# Mutating a minibinder against a DUF5615 domain-containing protein

The target is a bacterial DUF5615 domain-containing protein, possibly represented here by a single domain.

Target sequence: MRILIDESLPRYLKQVLAEHSAFTVQEMGWAGIRNSELLAKAESNFDVLLTADKNLRYQQNLSGLALAIIVFPSNRLSVVKTLAPQVKDALSVIRQGEIIEL

Starting minibinder, 76 residues: SNVEKYLNLSEKEKDKLGQEARNTKKEFYRLFNKLGMKKEKQKFIDLVYFYEDQEPLIFEVISKFKSIRDFLKTLQ

Co-folded model of the target and the binder:
Amino acid sequence: MRILIDESLPRYLKQVLAEHSAFTVQEMGWAGIRNSELLAKAESNFDVLLTADKNLRYQQNLSGLALAIIVFPSNRLSVVKTLAPQVKDALSVIRQGEIIEL
Amino acid sequence: SNVEKYLNLSEKEKDKLGQEARNTKKEFYRLFNKLGMKKEKQKFIDLVYFYEDQEPLIFEVISKFKSIRDFLKTLQ
């Protein structure tokens, strides 16, 4: 799968997801763009967005998007490291347009 | 020390600091975009990555962000 890692999450996730095509928002040159623009770019270029922005689903209408979203409970590296198995499991079952909260 | 201070915080307090740093980071990215400061944006990205691997240094990160913010205000 093609995976976009939001600017709020640690780059460490690229390492965890090495079996996928994972890119950070920063390396795409998209750091600092608005959420609506990020979602549009992500839907056009990626299958899954990983984010720690718990408010994203309330700020944007996500019901019409093919993009799948995985929401982390924290952006801290120590917490993200503990969730490596859970994010891999979520990726194995996540479907188009689905939102999984870890 | 600041490291010891951080390590003694509750998980909720640690998460709050992480969210504060995230919000400050987004503010800087948007400002760099607005001002067309591409080289400075990349240097900031590299700085953030360096400190990201050293979570107990969050107070140093916040102090660094304040210093950068003060400098950027002189450019507006």

The site consists largely of target loops: Glu7 to Pro10, Gly29 to Arg34, and Ser74 to Arg76. Neighbouring helices add Arg11, Gln26 and Ser78. The binder meets this surface with helices 2 and 3 and the loop that follows them.

Every structure and outcome here is computed, and none is measured. Each variant is compared with its parent, the best design so far, and mutations are carried forward only where stated. Below, residues belong to the binder unless labelled as the target's.

## Asp15 to Trp, Lys26 to Asn, Glu52 to Asp

Combining Asp15 to Trp and Lys26 to Asn in helix 2 with Glu52 to Asp in helix 3 greatly reduces predicted binding. In the parent, Asp15 hydrogen-bonds to target Ser74 and forms a salt bridge with target Arg76. Glu52 meets target Pro10 and Arg11, while Lys26 only grazes the surface. The variant cannot be placed reliably, and no single mutation can be blamed.

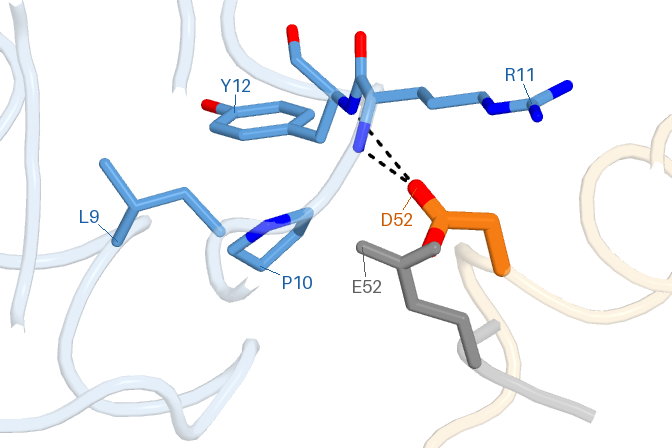
Glu52 to Asp near target Pro10, Arg11 and Tyr12, with the old side chain gray, the new one orange and target residues blue. Throughout, dashed lines are the polar contacts of just the one model drawn; the text goes by what most predictions agree on, which may be fewer bonds.

## Gln19 to Ile

Gln19 to Ile, in helix 2, gives a far poorer predicted binder. Gln19 only brushes target Asn75, yet the variant has no dependable binding arrangement. A branched hydrocarbon may suit this polar neighbourhood badly, but the contacts do not explain so large a loss.

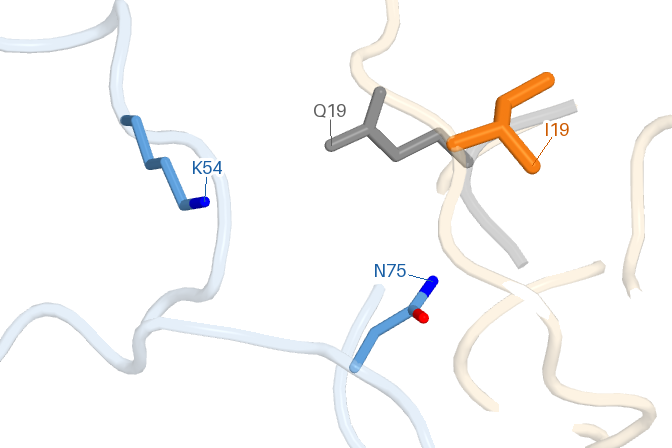
Gln19 to Ile, overlaid on the parent's pose, near target Lys54 and Asn75.

## Glu11 to Gln, Arg22 to Lys, Lys41 to Arg

Together, Glu11 to Gln, Arg22 to Lys and Lys41 to Arg are expected to hurt severely. In the parent's helix 2, Glu11 pairs with target Arg76 and Arg22 reaches target Ser8 and Ala52. In helix 3, Lys41 hydrogen-bonds to the target's Ala31 backbone. No convincing complex emerges for the variant. Neutralising Glu11 may contribute, though either charge-preserving swap could also matter.

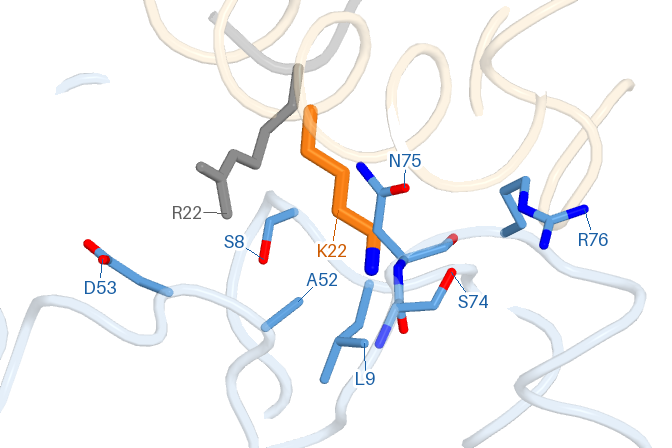
Arg22 to Lys, overlaid on the parent's pose, near target Ser8, Ala52 and Asp53.

## Asp15 to Pro

With Asp15 to Pro, predicted binding is reduced. The links to target Ser74 and Arg76 vanish, and Glu11, Lys14 and Gly18 also lose contacts with that loop. Proline lacks an amide hydrogen and probably disturbs helix 2. New contacts from Lys25 and Tyr29 do not compensate.

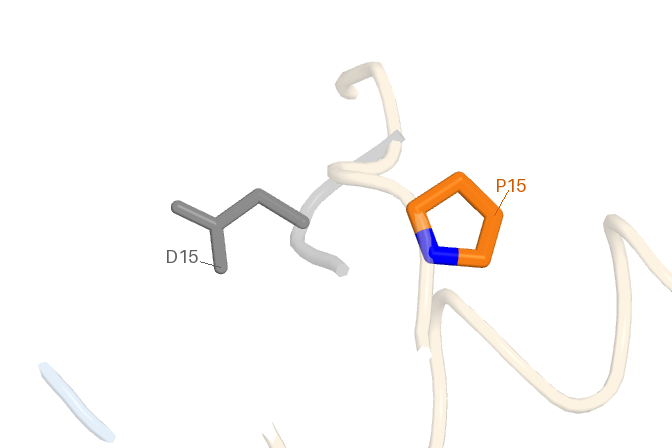
Asp15 to Pro, with the parent overlaid on the new pose and no target residue close enough to draw.

## Ile45 to Leu

Ile45 to Leu, in helix 3, leaves predicted binding essentially unchanged. Both isomers rest against target Gln26, suggesting that branching matters little here. Arg22 gains a salt bridge to target Asp53 without evident benefit.

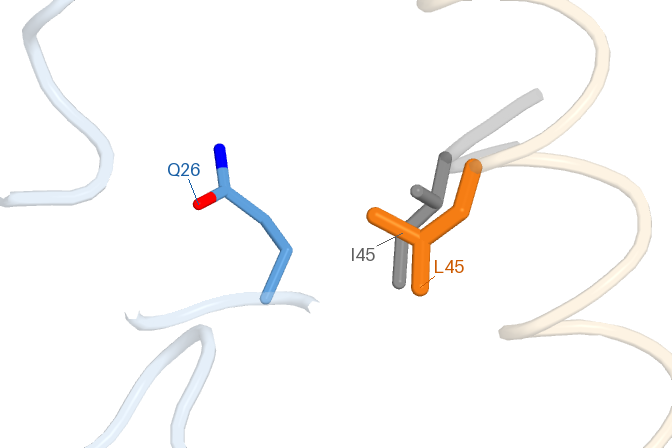
Ile45 to Leu beside target Gln26.

## Thr24 to Ile

Thr24 to Ile, in helix 2, is expected to help, and this variant becomes the parent. Neither residue keeps contact with the target. Arg22 again pairs with target Asp53, but that bridge brought no gain with Leu45. Isoleucine may instead support the binder's own helix or internal packing.

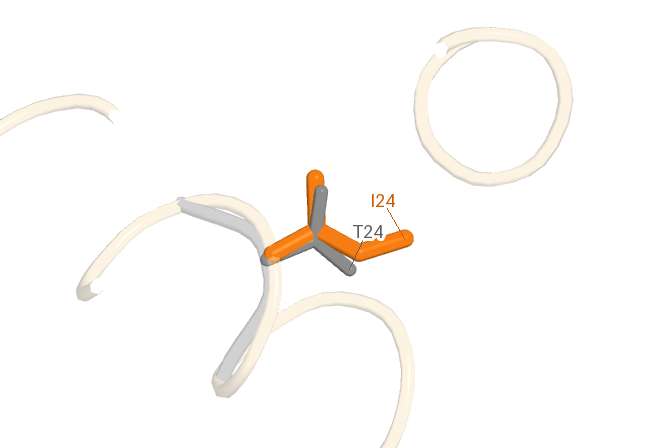
Thr24 to Ile, with no target residue close enough to draw.

## Tyr49 to Arg, Glu52 to Pro, Phe59 to Leu

A variant with Tyr49 to Arg, Glu52 to Pro and Phe59 to Leu is much less likely to bind, by the model. In the parent, Tyr49 lies against target Arg11 and Gln26, Glu52 bonds to the target backbone at Arg11 and Tyr12, and Phe59 in helix 4 touches target Arg76. The variant's placement is uncertain. Repulsion from target Arg11 and a proline in helix 3 are plausible causes that cannot be separated.

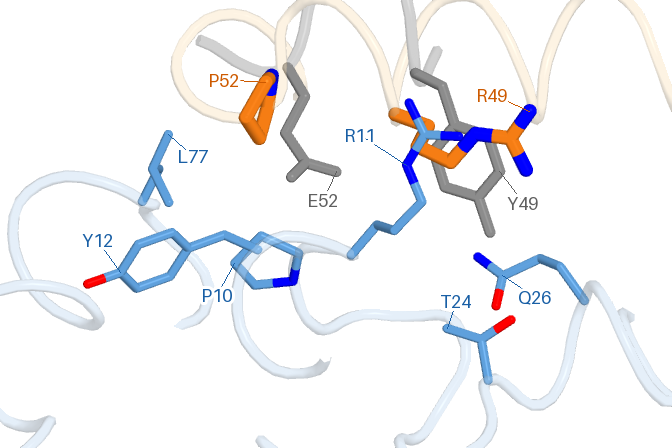
Glu52 to Pro and Tyr49 to Arg, overlaid on the parent's pose, near target Arg11, Tyr12 and Gln26.

## Asp15 to Asn

Predicted binding stays about level with Asp15 to Asn. The salt bridge goes, but the amide hydrogen-bonds to target Ser74 and Arg76. A small polar residue seems sufficient here, even without charge.

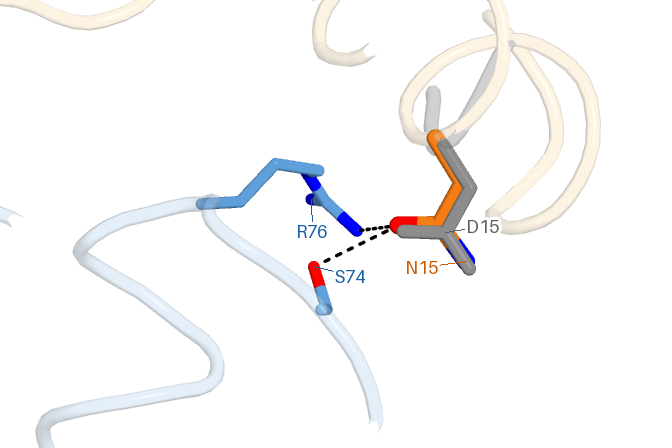
Asp15 to Asn beside target Ser74 and Arg76.

## Tyr49 to Glu

Tyr49 to Glu, in helix 3, is expected neither to help nor to hurt. Glutamate still leans on target Arg11, though without a salt bridge, and loses target Gln26. The aromatic ring appears dispensable.

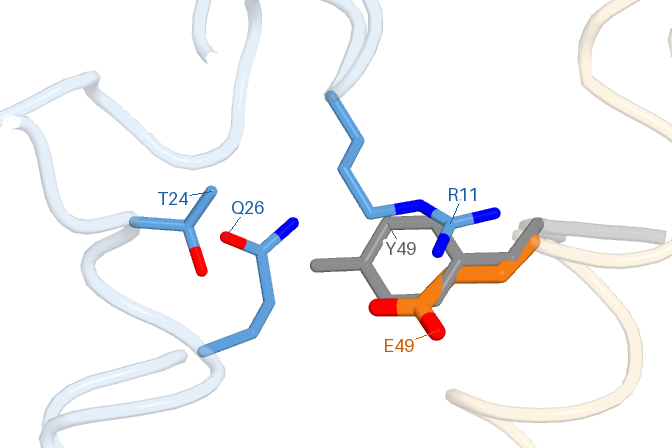
Tyr49 to Glu near target Arg11, Thr24 and Gln26.

## Arg22 to Gln, Asn23 to Lys, Lys26 to Arg

Arg22 to Gln, Asn23 to Lys and Lys26 to Arg, all in helix 2, yield a better predicted binder and are carried forward. Gln22 stays against target Ser8 and trades the bridge to target Asp53 for a hydrogen bond to target Glu7. Where lysine scarcely reached, Arg26 forms a salt bridge with target Glu7 and bonds to the target's Ile33 backbone. Lys23 makes no lasting contact. Engaging target Glu7 may explain the gain, but credit belongs to the set.

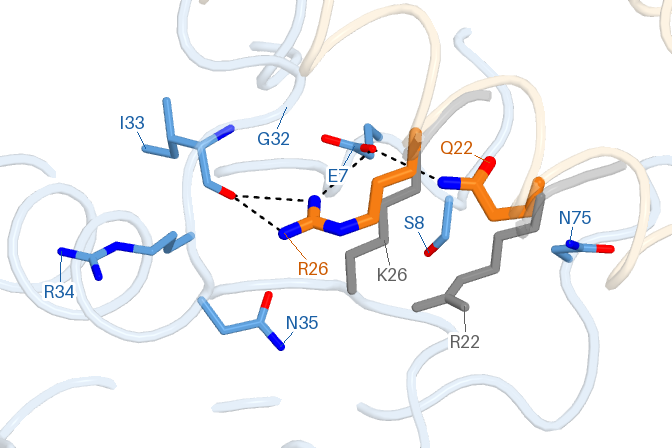
Lys26 to Arg and Arg22 to Gln near target Glu7, Ser8 and Ile33.

## Phe28 to Ser

Predicted binding is improved by Phe28 to Ser in helix 2, which joins the parent. Neither side chain engages the target steadily. Elsewhere, Lys25 regains a hydrogen bond to the target's Glu7 backbone, and Phe59 leaves target Arg76. Removing the bulky ring may let the helices settle differently, though the contacts leave the cause open.

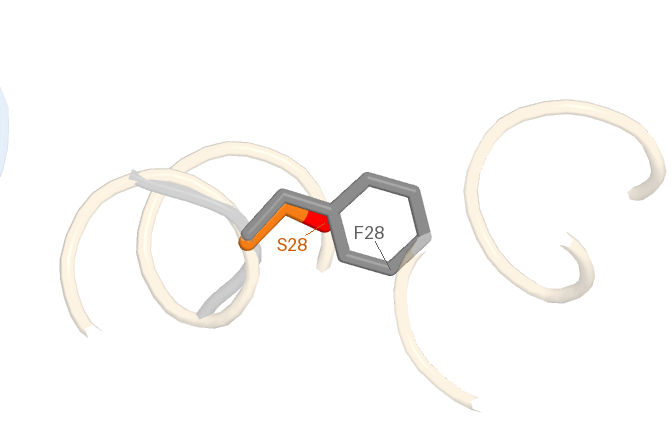
Phe28 to Ser, with no target residue within drawing range.

## Glu55 to Asp

Glu55 to Asp, in the loop after helix 3, sharply reduces predicted binding. Aspartate keeps the hydrogen bonds to target Leu77 and Ser78 but loses the packing and salt bridge with target Arg76. Glu52 also releases the target's Tyr12 backbone. The charge is identical, so the shorter reach is the likely problem.

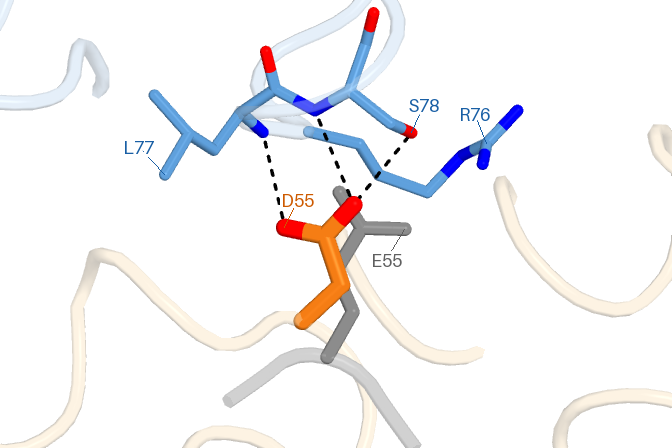
Glu55 to Asp beside target Arg76, Leu77 and Ser78.

## Ile45 to Val

Ile45 to Val makes a comparable predicted binder. The smaller side chain still touches target Gln26. Glu52 and Glu55 shed some contacts while Gln22 settles against target Glu7, with little net effect.

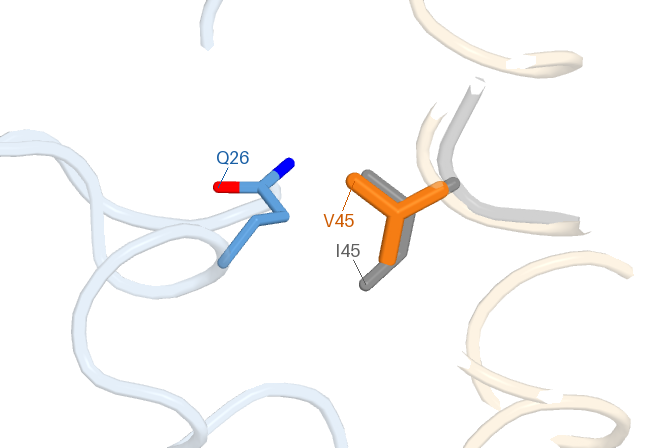
Ile45 to Val beside target Gln26.

## Asn33 to Ser

Asn33 to Ser, in helix 2, hardly alters predicted binding. The shorter serine loses the hydrogen bond to the target's Ala31 backbone. New contacts, including Arg26 with target Asp53 and Tyr29 with target Gly32, may offset this.

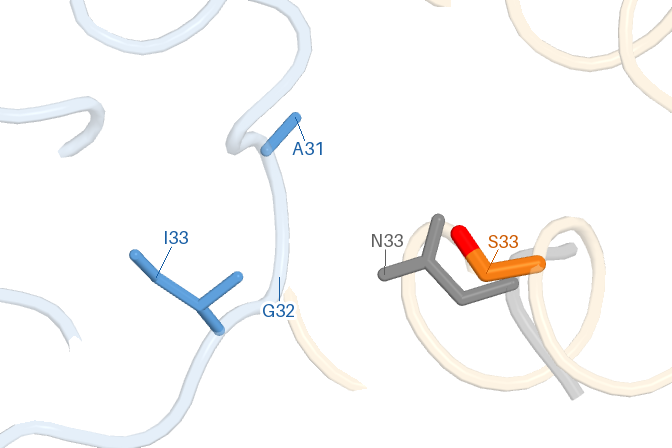
Asn33 to Ser near target Ala31, Gly32 and Ile33.

## Glu55 to Lys

Glu55 to Lys is expected to hurt greatly. Lysine touches target Leu77 but gives up the bridge to target Arg76 and the hydrogen bonds to target Leu77 and Ser78. It also brings positive charge near target Lys81. Alongside the aspartate result, this suggests that both charge and length matter.

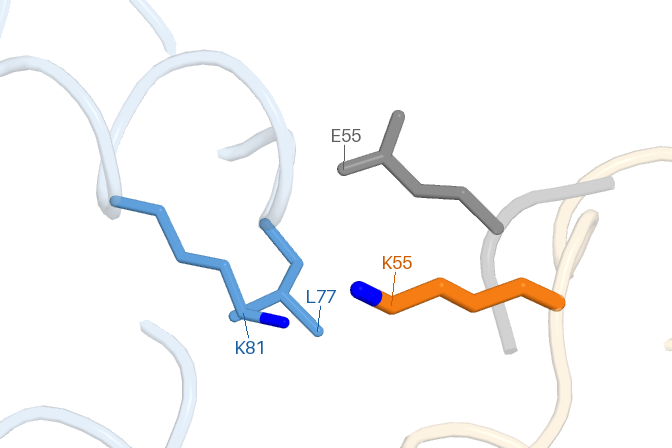
Glu55 to Lys near target Leu77 and Lys81, with the parent overlaid on the new pose.

## Arg26 to Gln

After Arg26 to Gln, the design is about as likely to bind, by the model. Glutamine loses the bonds to target Ile33 and Asn35 and replaces the salt bridge to target Glu7 with a hydrogen bond and packing. A neutral donor apparently serves as well.

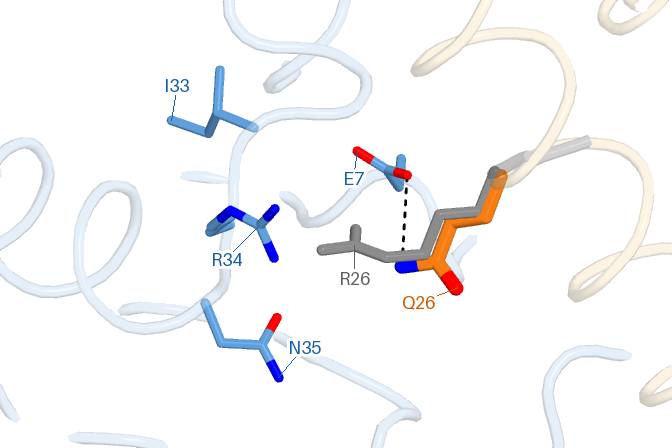
Arg26 to Gln near target Glu7, Ile33 and Asn35.

## Asp15 to Asn in the current parent

Asp15 to Asn again leaves predicted binding roughly unchanged. Asparagine hydrogen-bonds to target Ser74 and Arg76 as before, supporting the inference that charge is optional here.

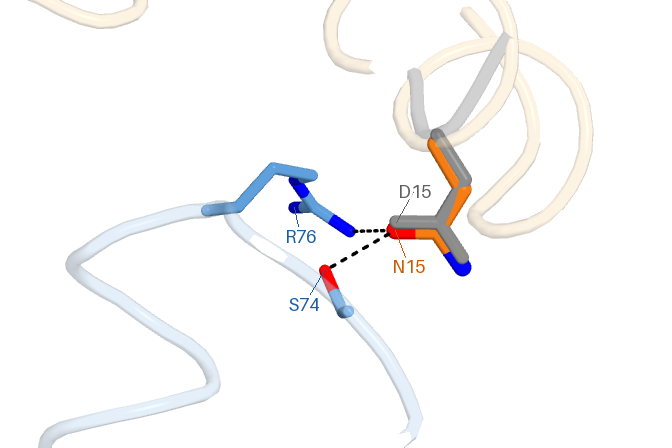
Asp15 to Asn with target Ser74 and Arg76.

## What this target wants from a binder

The best design carries Arg22 to Gln, Asn23 to Lys, Thr24 to Ile, Lys26 to Arg and Phe28 to Ser. It is a far better predicted binder than the start, with a confidently modelled interface.

Final sequence: SNVEKYLNLSEKEKDKLGQEAQKIKRESYRLFNKLGMKKEKQKFIDLVYFYEDQEPLIFEVISKFKSIRDFLKTLQ

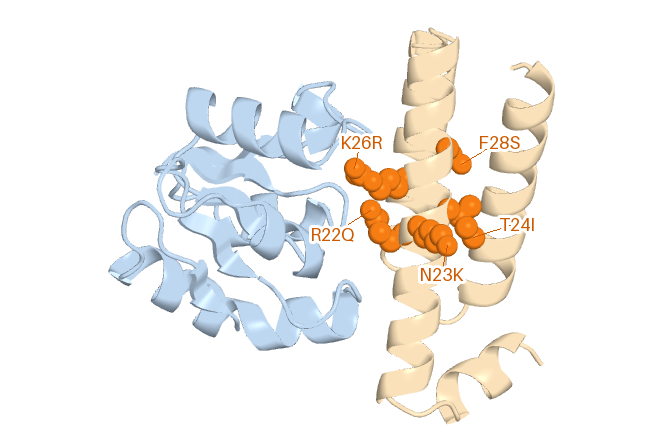
The final complex, with the target pale blue, the binder pale orange and side chains that differ from the start as orange spheres.

The predictions favor surrounding target Arg76 with Glu11, Asp15 and Glu55. Position 55 appears to need glutamate's charge and reach, whereas position 15 accepts aspartate or asparagine. Near target Glu7, they favor long hydrogen-bond donors: glutamine at 22, and arginine or glutamine at 26.

Along helix 3, position 45 accepts isoleucine, leucine or valine, and position 49 tyrosine or glutamate. Lys41 and Glu52 bond to the target backbone, although, like Glu11, they are never mutated alone. Ile24 and Ser28 are favored despite lacking steady target contact.

The predictions argue against shortening Glu55 or reversing its charge, against proline at 15, and against isoleucine at 19.